# A nanobody against Vibrio acyl carrier protein

The starting design is a nanobody (VHH) whose three CDR loops rest on a largely helical, acidic surface of acyl carrier protein from Vibrio.

Target sequence: MNDSQVFQLIKDAMVELFELDPNDVVLDAHIVDDLELDSIDAVDLIVHLQRQTDIKIKPEEFKSVRRVEDIVAVVLSLVETAEA

Starting nanobody: QVQLVESGGGLVQAGGSLRLSCAASGRISSSYNMGWFRQAPGKEREIVGAITGLSGRTYYADSVRGRVTISRDYAQNTVYLQMNSLKPEDTAVYYCAAARVPFGAFIEDQGAIKYWGQGTQVTVSS

Folding the sequences together gives this model.
Amino acid sequence: MNDSQVFQLIKDAMVELFELDPNDVVLDAHIVDDLELDSIDAVDLIVHLQRQTDIKIKPEEFKSVRRVEDIVAVVLSLVETAEA
Amino acid sequence: QVQLVESGGGLVQAGGSLRLSCAASGRISSSYNMGWFRQAPGKEREIVGAITGLSGRTYYADSVRGRVTISRDYAQNTVYLQMNSLKPEDTAVYYCAAARVPFGAFIEDQGAIKYWGQGTQVTVSS
Repeated sequence: MNDSQVFQLIKDAMVELFELDPNDVVLDAHIVDDLELDSIDAVDLIVHLQRQTDIKIKPEEFKSVRRVEDIVAVVLSLVETAEA
Repeated sequence: QVQLVESGGGLVQAGGSLRLSCAASGRISSSYNMGWFRQAPGKEREIVGAITGLSGRTYYADSVRGRVTISRDYAQNTVYLQMNSLKPEDTAVYYCAAARVPFGAFIEDQGAIKYWGQGTQVTVSS
């Protein structure tokens, strides 16, 4: 998967799970400040993304996540490792 | 197998300027976070600054804030570090780095960095 495909996957997941406006889910959106999501929402997103990608995502990989682009980076890194 | 090649290091007088370049191989896509680290003799390697691949957000360490600028040429897959008002304490080996990790982890967890350059020496004389 390329970066556009991964971003769209994450955006669709966030819109579906959290009923967000698709126009608000942009790469530099701050998850807490802009999207008003919390740590419970982060767990839900991890579970959802693992089911969709069949890639194991450890919660500690989200420790440093602050913006949507950070989530995209985590997923791209895991996809890159699987393709290697 | 991805390679990062630094260039532009050298000897410069205090107050001077220097521009470092880091050319990434074609396997590093534009989505990689990239940045610059430095290691002075007898010191730990430390972040200088970084830029995200996806949105172009930048970070600068406090010790260099206001004196350096990171820019990225996506067409040439090259990252630049422009350093101004150089001081003798800026003397170090400067390393380019790349990884697909959250930006905060790139900045604070060098163990998360997947690709390192060979380093280029910057020496600032008084």

Residues are numbered sequentially along each chain, without an antibody numbering scheme. All structures and outcomes here are computed, and no affinity has been measured.

In CDR1, S31 lies against the target's D3, and Y32 hydrogen-bonds to its E80. CDR2 gathers around the target's E69: T52 and S55 hydrogen-bond to it, R57 forms a salt bridge with it, and L54 lies between it and the target's L27 and V72. In CDR3, R100 crosses the target's L76 and S77 to pair with E80, P102 nestles among the target's S64, V65, D70 and V74, and the backbone of F103 hydrogen-bonds to D70.

Each design is made from, and compared with, the best one so far, called the reference. Changes are always in the nanobody.

## CDR3 and the target's C-terminal helix

Changing R to K at position 100 gives a design predicted to bind more weakly. Lysine keeps the salt bridge to the target's E80, still lies along L76 and S77, and also reaches A73. These contacts do not explain the loss, and arginine stays.

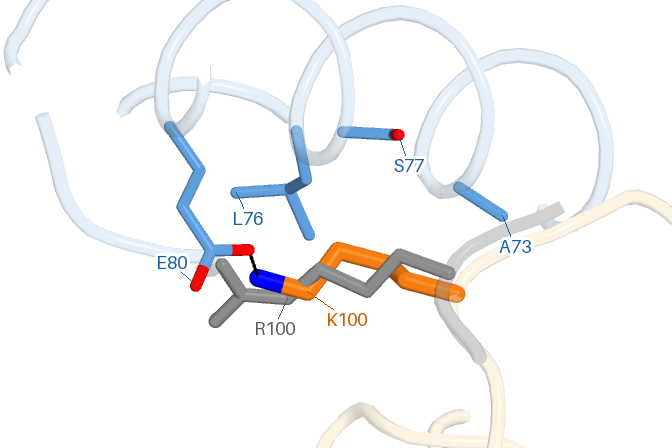
R to K at position 100 beside the target's A73, L76, S77 and E80, with the old side chain gray, the new one orange and target residues blue. Throughout, dashed lines are the polar contacts of just the one model drawn; only those that persist from model to model count as bonds in the text.

The next design combines T to K at position 58, K to Q at 114 and Y to W at 115, and is predicted to bind more tightly. Neither 58, in CDR2, nor 115, in CDR3, has a steady target contact before or after. Position 114 only trades a glancing touch on the target's E80 for one on S77. The gain has no evident source in the contacts and cannot be assigned to one change. All three enter the reference.

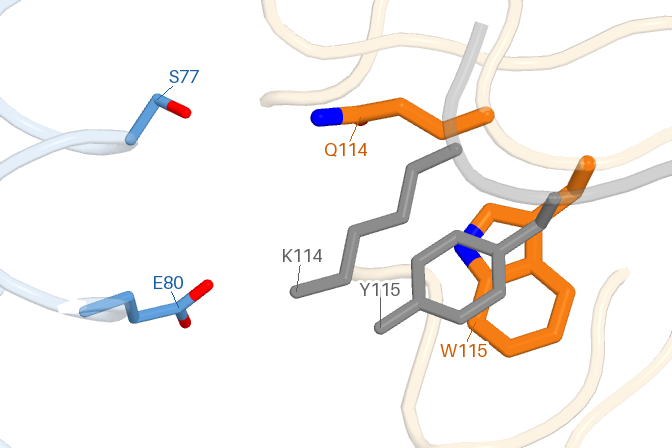
K to Q at 114 and Y to W at 115, with the target's S77 and E80.

With T to Y at position 52, V to K at 101 and A to G at 105, the nanobody is predicted to bind far more weakly. The model cannot place it reliably, so there are no new contacts to read. In the reference, T52 hydrogen-bonds to the target's E69, while V101 and A105 merely graze A73 and S64. A bulky ring may not fit where threonine sits, though the added charge or a looser CDR3 could also be responsible.

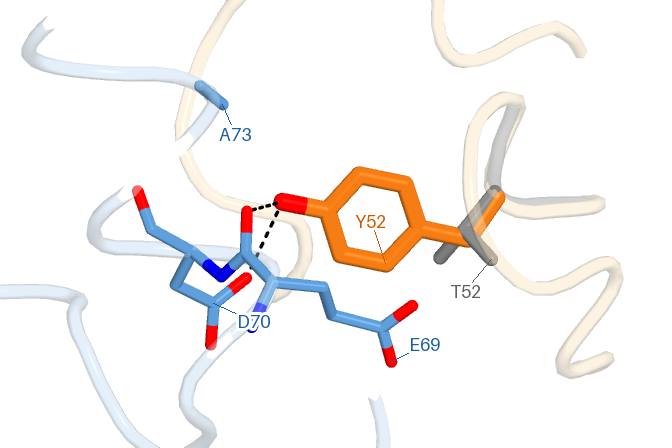
T to Y at 52, with the target's E69, D70 and A73.

A single change, R to Q at position 100, is predicted to tighten binding. Glutamine covers the target's A73, L76 and S77, as arginine does in the reference, but gives up the E80 salt bridge for a hydrogen bond to the backbone of S77. The nanobody's Y32 also regains its starting hydrogen bond to E80. This stretch of helix seems to suit a neutral side chain, perhaps because an exposed ion pair repays little of the cost of shedding water. Q100 is carried forward.

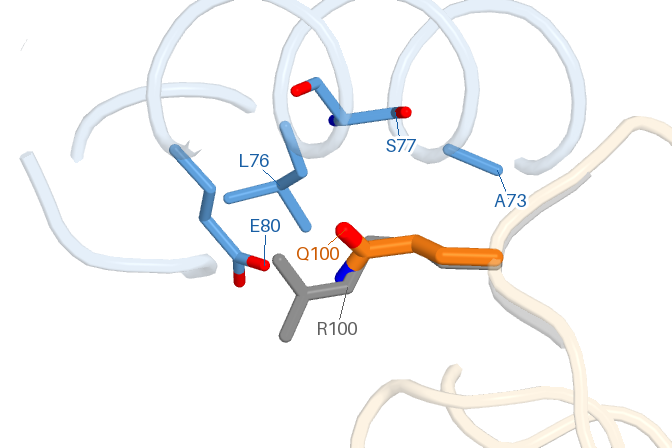
R to Q at 100, with the target's A73, L76, S77 and E80.

Much weaker binding is predicted for T to Q at position 52, L to H at 54 and Q to R at 100. No dependable pose emerges. The design restores the less favored arginine while altering both residues that press on the target's E69 from CDR2. Histidine may be a poor substitute for leucine against the target's nonpolar L27 and V72, but the effects cannot be separated.

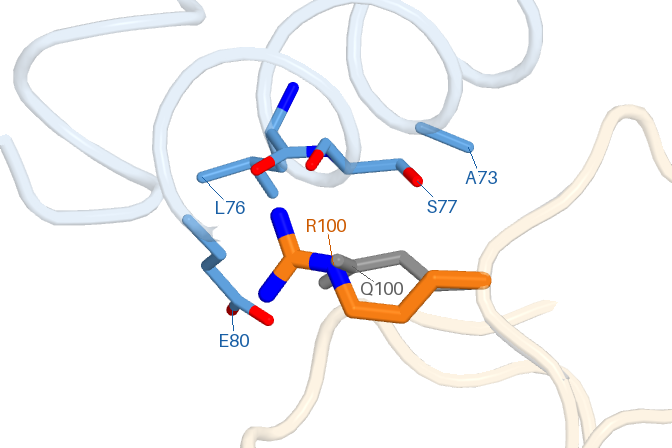
Q to R at 100, laid onto the earlier design's pose, with the target's A73, L76, S77 and E80.

Three leucines come in together, as Q to L at position 100, F to L at 103 and G to L at 104, and the design is predicted to bind more tightly. L100 loses the hydrogen bond to the target's S77 but still covers A73, L76 and S77, a mostly nonpolar patch that plausibly suits it. L103 keeps the backbone bond to D70, and L104 brushes S64 and R66, where glycine had no lasting contact. Elsewhere, the nanobody's S31 gains a hydrogen bond to the target's D3, and its R57 a salt bridge to D28. The credit belongs to the set, which becomes the reference.

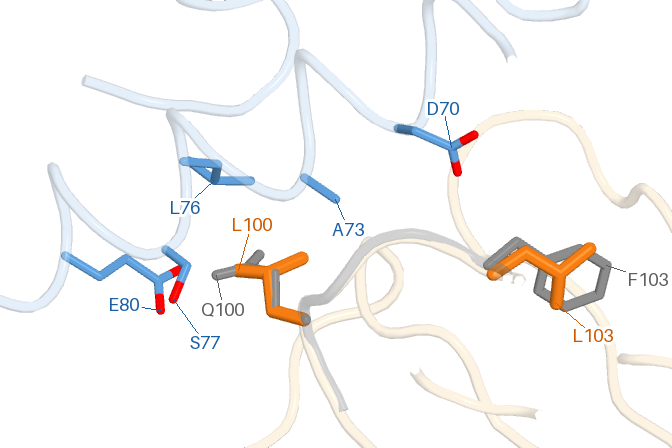
Q to L at 100 and F to L at 103, with the target's D70, A73, L76, S77 and E80.

Predicted binding is about the same after L to I at position 103. The hydrogen bond to the target's D70 persists, as it does with phenylalanine and leucine. Because it comes from the backbone, the shape of the side chain probably matters little. The reference keeps leucine.

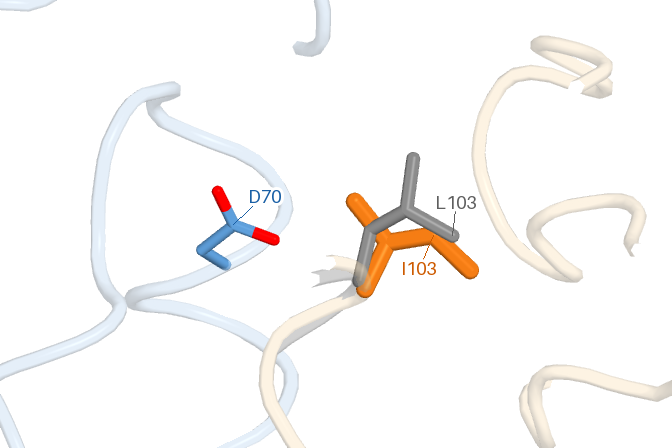
L to I at 103, with the target's D70.

A design with K to T at position 58, L to R at 100 and L to F at 103 is predicted to bind more weakly. All three restore starting residues. Position 58 remains out of steady contact, F103 keeps the bond to the target's D70, and R100 recovers its salt bridge with E80. The recovered ion pair does not make up for whatever is lost, and the changes are dropped.

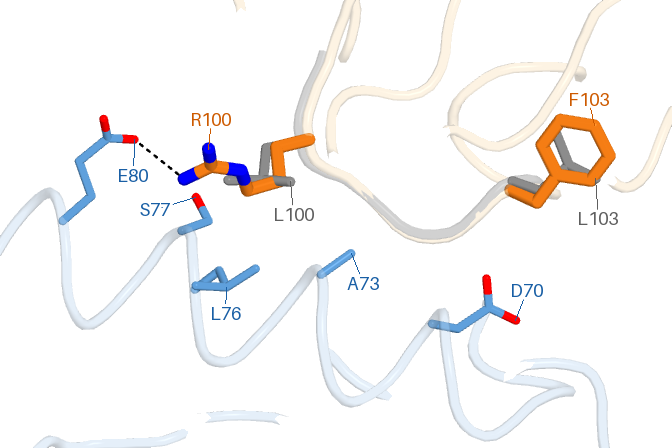
L to R at 100 and L to F at 103, with the target's D70, A73, L76, S77 and E80.

## CDR1 and the patch around the target's V65

Y to N at position 32 leaves predicted binding essentially unchanged. The shorter asparagine loses tyrosine's hydrogen bond to the target's E80 and finds no other steady partner. That bond appears to add little, perhaps because water serves the carboxylate equally well. Tyrosine remains in the reference.

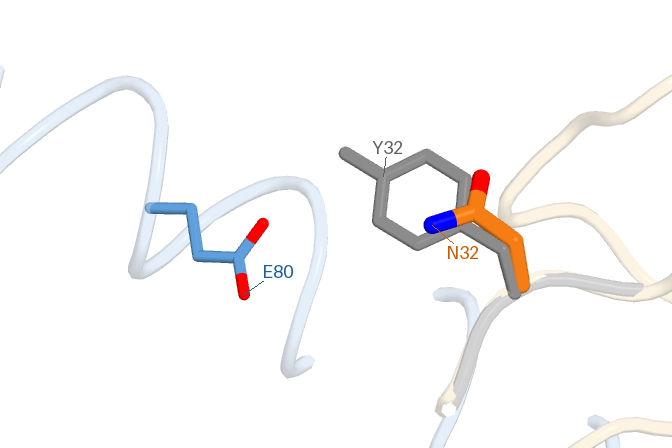
Y to N at 32, with the target's E80.

When S to Q at position 31, L to I at 54 and P to R at 102 are combined, the design is predicted to bind far more weakly. Its position on the target becomes uncertain. Each change alters a working contact: S31 with the target's D3, L54 with D3, L27, E69 and V72, and P102 with S64, V65, D70 and V74. Replacing a compact, rigid proline with a long cation is a plausible cause, though it is not isolated here.

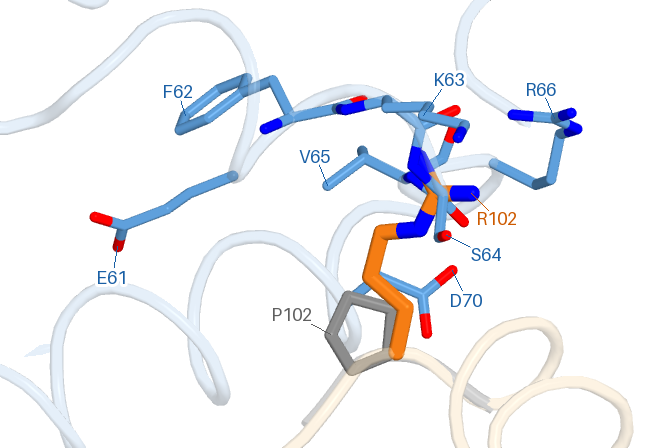
P to R at 102, laid onto the earlier design's pose, with target residues including S64, V65, R66 and D70.

T to P at position 52, L to F at 100 and P to R at 102 yield a design predicted to bind much more weakly. Again the model settles on no trustworthy arrangement. Proline lacks the hydroxyl that threonine can offer the target's E69, phenylalanine adds bulk over A73 and L76, and arginine may crowd the patch around V65. Any of these could contribute.

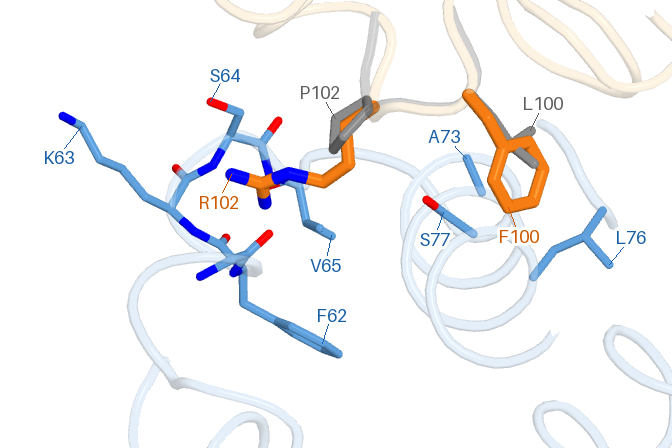
P to R at 102 and L to F at 100, laid onto the earlier design's pose, with target residues including V65, A73, L76 and S77.

## The target's acidic side chains and their neighbors

On its own, L to R at position 100 is predicted to weaken binding. Arginine covers the same target residues, A73, L76 and S77, and adds the salt bridge to E80. However, the nanobody's S31 loses its hydrogen bond to the target's D3, and its R57 loses the bridge to D28. Reaching E80 may shift the whole nanobody at the expense of other contacts. This comparison isolates a preference for leucine over arginine, and L100 stays.

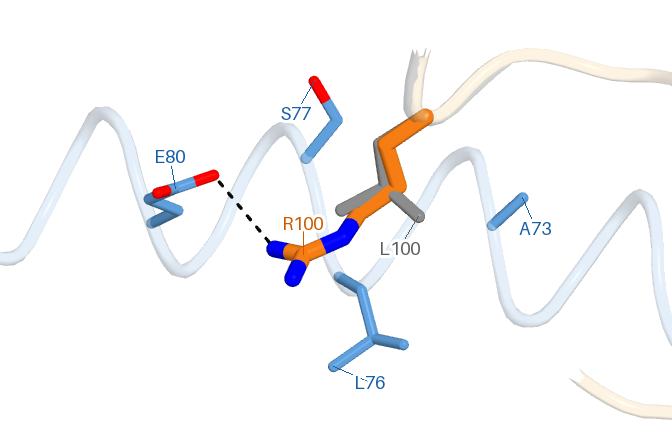
L to R at 100, with the target's A73, L76, S77 and E80.

The design with R to I at position 57 is predicted to bind about as tightly as the reference. Arginine pairs with the target's D28 but also lies close to its positively charged R67. Isoleucine rests against both without a charge, so the lost attraction and the relieved repulsion may roughly cancel. R57 is retained.

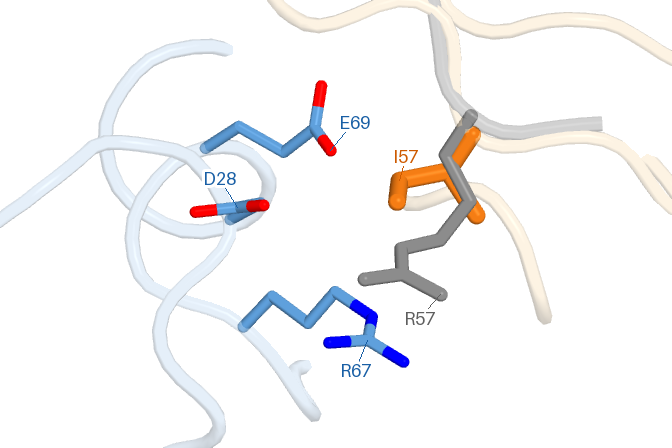
R to I at 57, with the target's D28, R67 and E69.

Far weaker binding is predicted for L to G at position 54, S to G at 55 and L to F at 104. Leucine's packing against the target's D3, L27, E69 and V72 shrinks to a faint touch on E69. G55 only skims L27 and E69, losing both the side-chain and backbone hydrogen bonds of serine. F104 settles against the target's R66, but the nanobody's R57 lets go of D28 and its L100 leaves A73. The stripped CDR2 tip is the likeliest cause, although no change is tested alone.

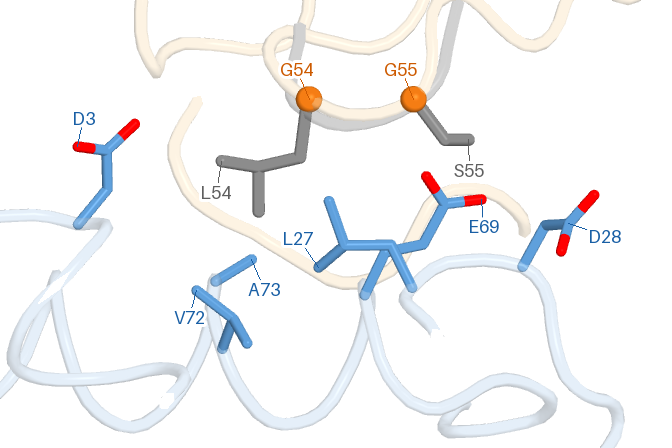
L to G at 54 and S to G at 55, with target residues including D3, L27, E69 and V72.

Combining Y to R at position 32, P to I at 102 and L to W at 104 produces a design predicted to bind far more weakly. It has no well-defined pose. Isoleucine is nonpolar, as suits the target's V65 and V74, but cannot constrain the backbone as proline does. The large tryptophan near the target's S64 and R66, or the new charge in CDR1, could also be at fault.

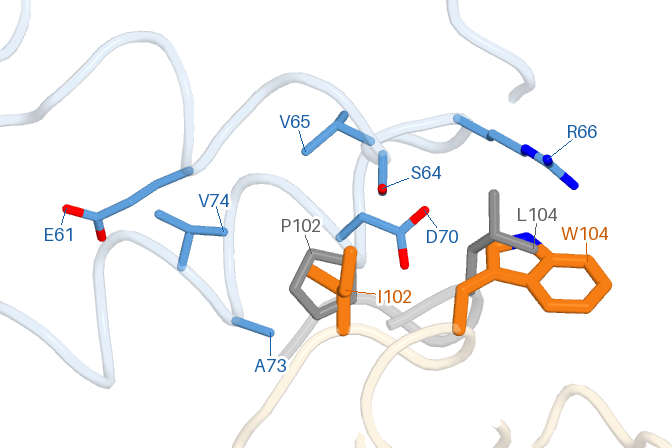
P to I at 102 and L to W at 104, with target residues including S64, V65, R66, D70 and V74.

Y to F at position 32 makes no appreciable difference to predicted binding. Removing just the hydroxyl ends the hydrogen bond to the target's E80, and the ring has no steady contact of its own. Like asparagine, phenylalanine suggests that this bond is dispensable. The reference is unchanged.

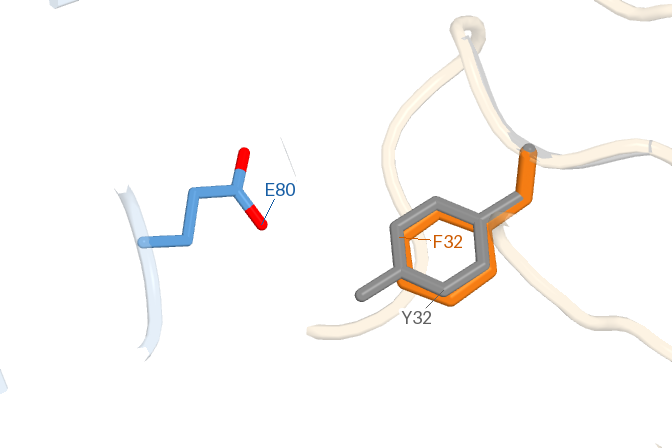
Y to F at 32, with the target's E80.

Three adjacent changes, L to S at position 100, V to I at 101 and P to L at 102, are predicted to weaken binding greatly. The model finds no convincing placement. Serine offers little to cover the target's A73 and L76, isoleucine enlarges a residue that only grazes A73, and leucine removes the proline ring beside V65 and V74. Every design lacking P102 fares this badly, but each carries other changes too.

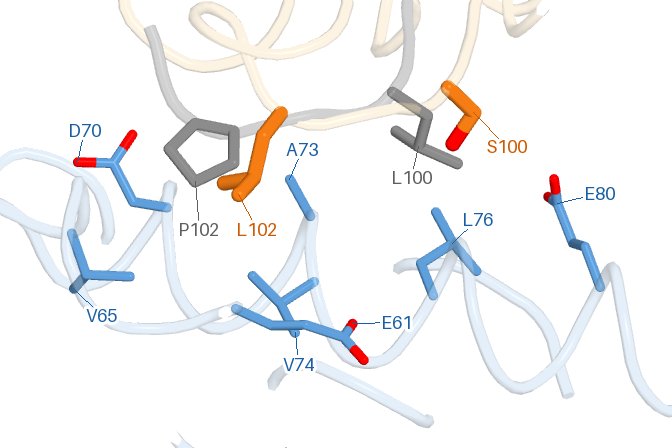
P to L at 102 and L to S at 100, with target residues including V65, A73, V74 and L76.

With only S to D at position 31, the nanobody is predicted to bind far more weakly. No reliable pose survives. Serine hydrogen-bonds to the target's D3, whereas aspartate in the same place would set one carboxylate against another. Repulsion on an already acidic surface is the natural inference, and here the loss belongs to a single change.

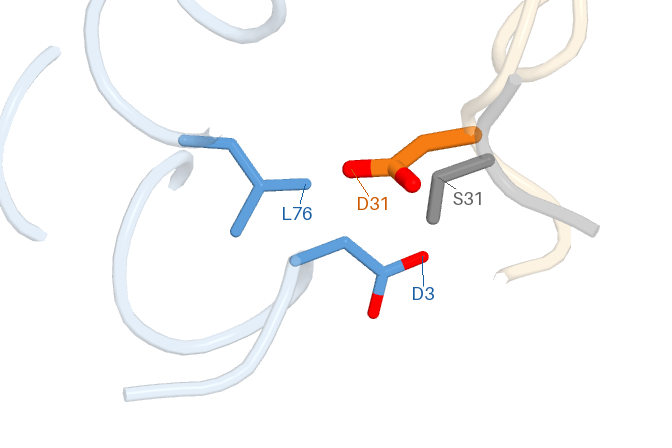
S to D at 31, laid onto the earlier design's pose, with the target's D3 and L76.

Y to L at position 32, L to V at 54 and R to Y at 57 make a design predicted to bind much more weakly. Its pose is unresolved. Positions 32 and 57 tolerate other substitutions, which casts suspicion on the shorter valine failing to reach the target's L27 and V72. Still, L32 and Y57 are untested alone, and a ring at 57 might crowd the target's D28 and R67.

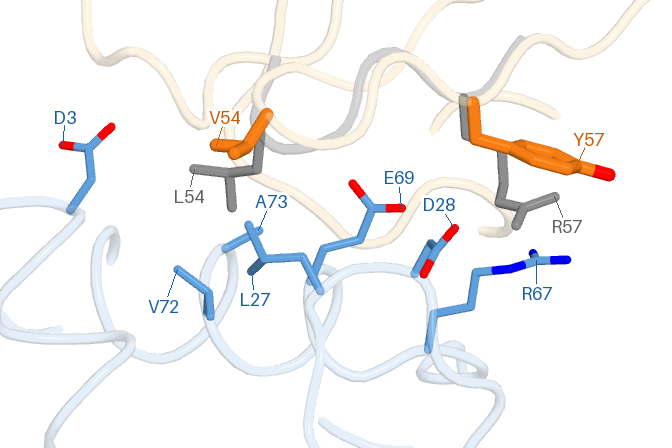
L to V at 54 and R to Y at 57, with target residues including L27, D28, R67, E69 and V72.

## The interface as a whole

The best design is the one that introduces the three CDR3 leucines. It differs from the start by K58, L100, L103, L104, Q114 and W115, has a confidently modelled interface, and is predicted to bind far more tightly than the starting nanobody.

Final nanobody: QVQLVESGGGLVQAGGSLRLSCAASGRISSSYNMGWFRQAPGKEREIVGAITGLSGRKYYADSVRGRVTISRDYAQNTVYLQMNSLKPEDTAVYYCAAALVPLLAFIEDQGAIQWWGQGTQVTVSS

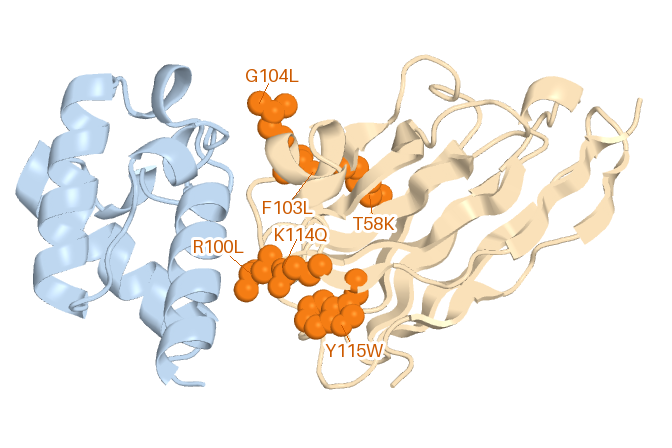
The final complex, with the target pale blue, the nanobody pale orange and side chains that differ from the start as orange spheres.

The predictions favor a CDR2 that holds the target's E69 with small hydroxyl residues at 52 and 55, while leucine at 54 covers the target's L27 and V72. In CDR3, they favor proline at 102 against the target's V65 and V74. Support for these four positions comes from their contacts and from combined changes, so their separate contributions remain uncertain.

Single changes speak more directly. Position 100 does best with a neutral, medium-sized side chain, leucine or glutamine, over the target's A73, L76 and S77. Serine suits position 31, facing the target's D3. There is more freedom at 103, which binds the target's D70 through its backbone and accepts leucine or isoleucine, at 32, which accepts asparagine or phenylalanine, and at 57, which accepts isoleucine.

The predictions argue against an acid at 31 and against disturbing the CDR2 tip or P102. They also disfavor arginine or lysine at 100, even though the target is acidic and both form a salt bridge with its E80.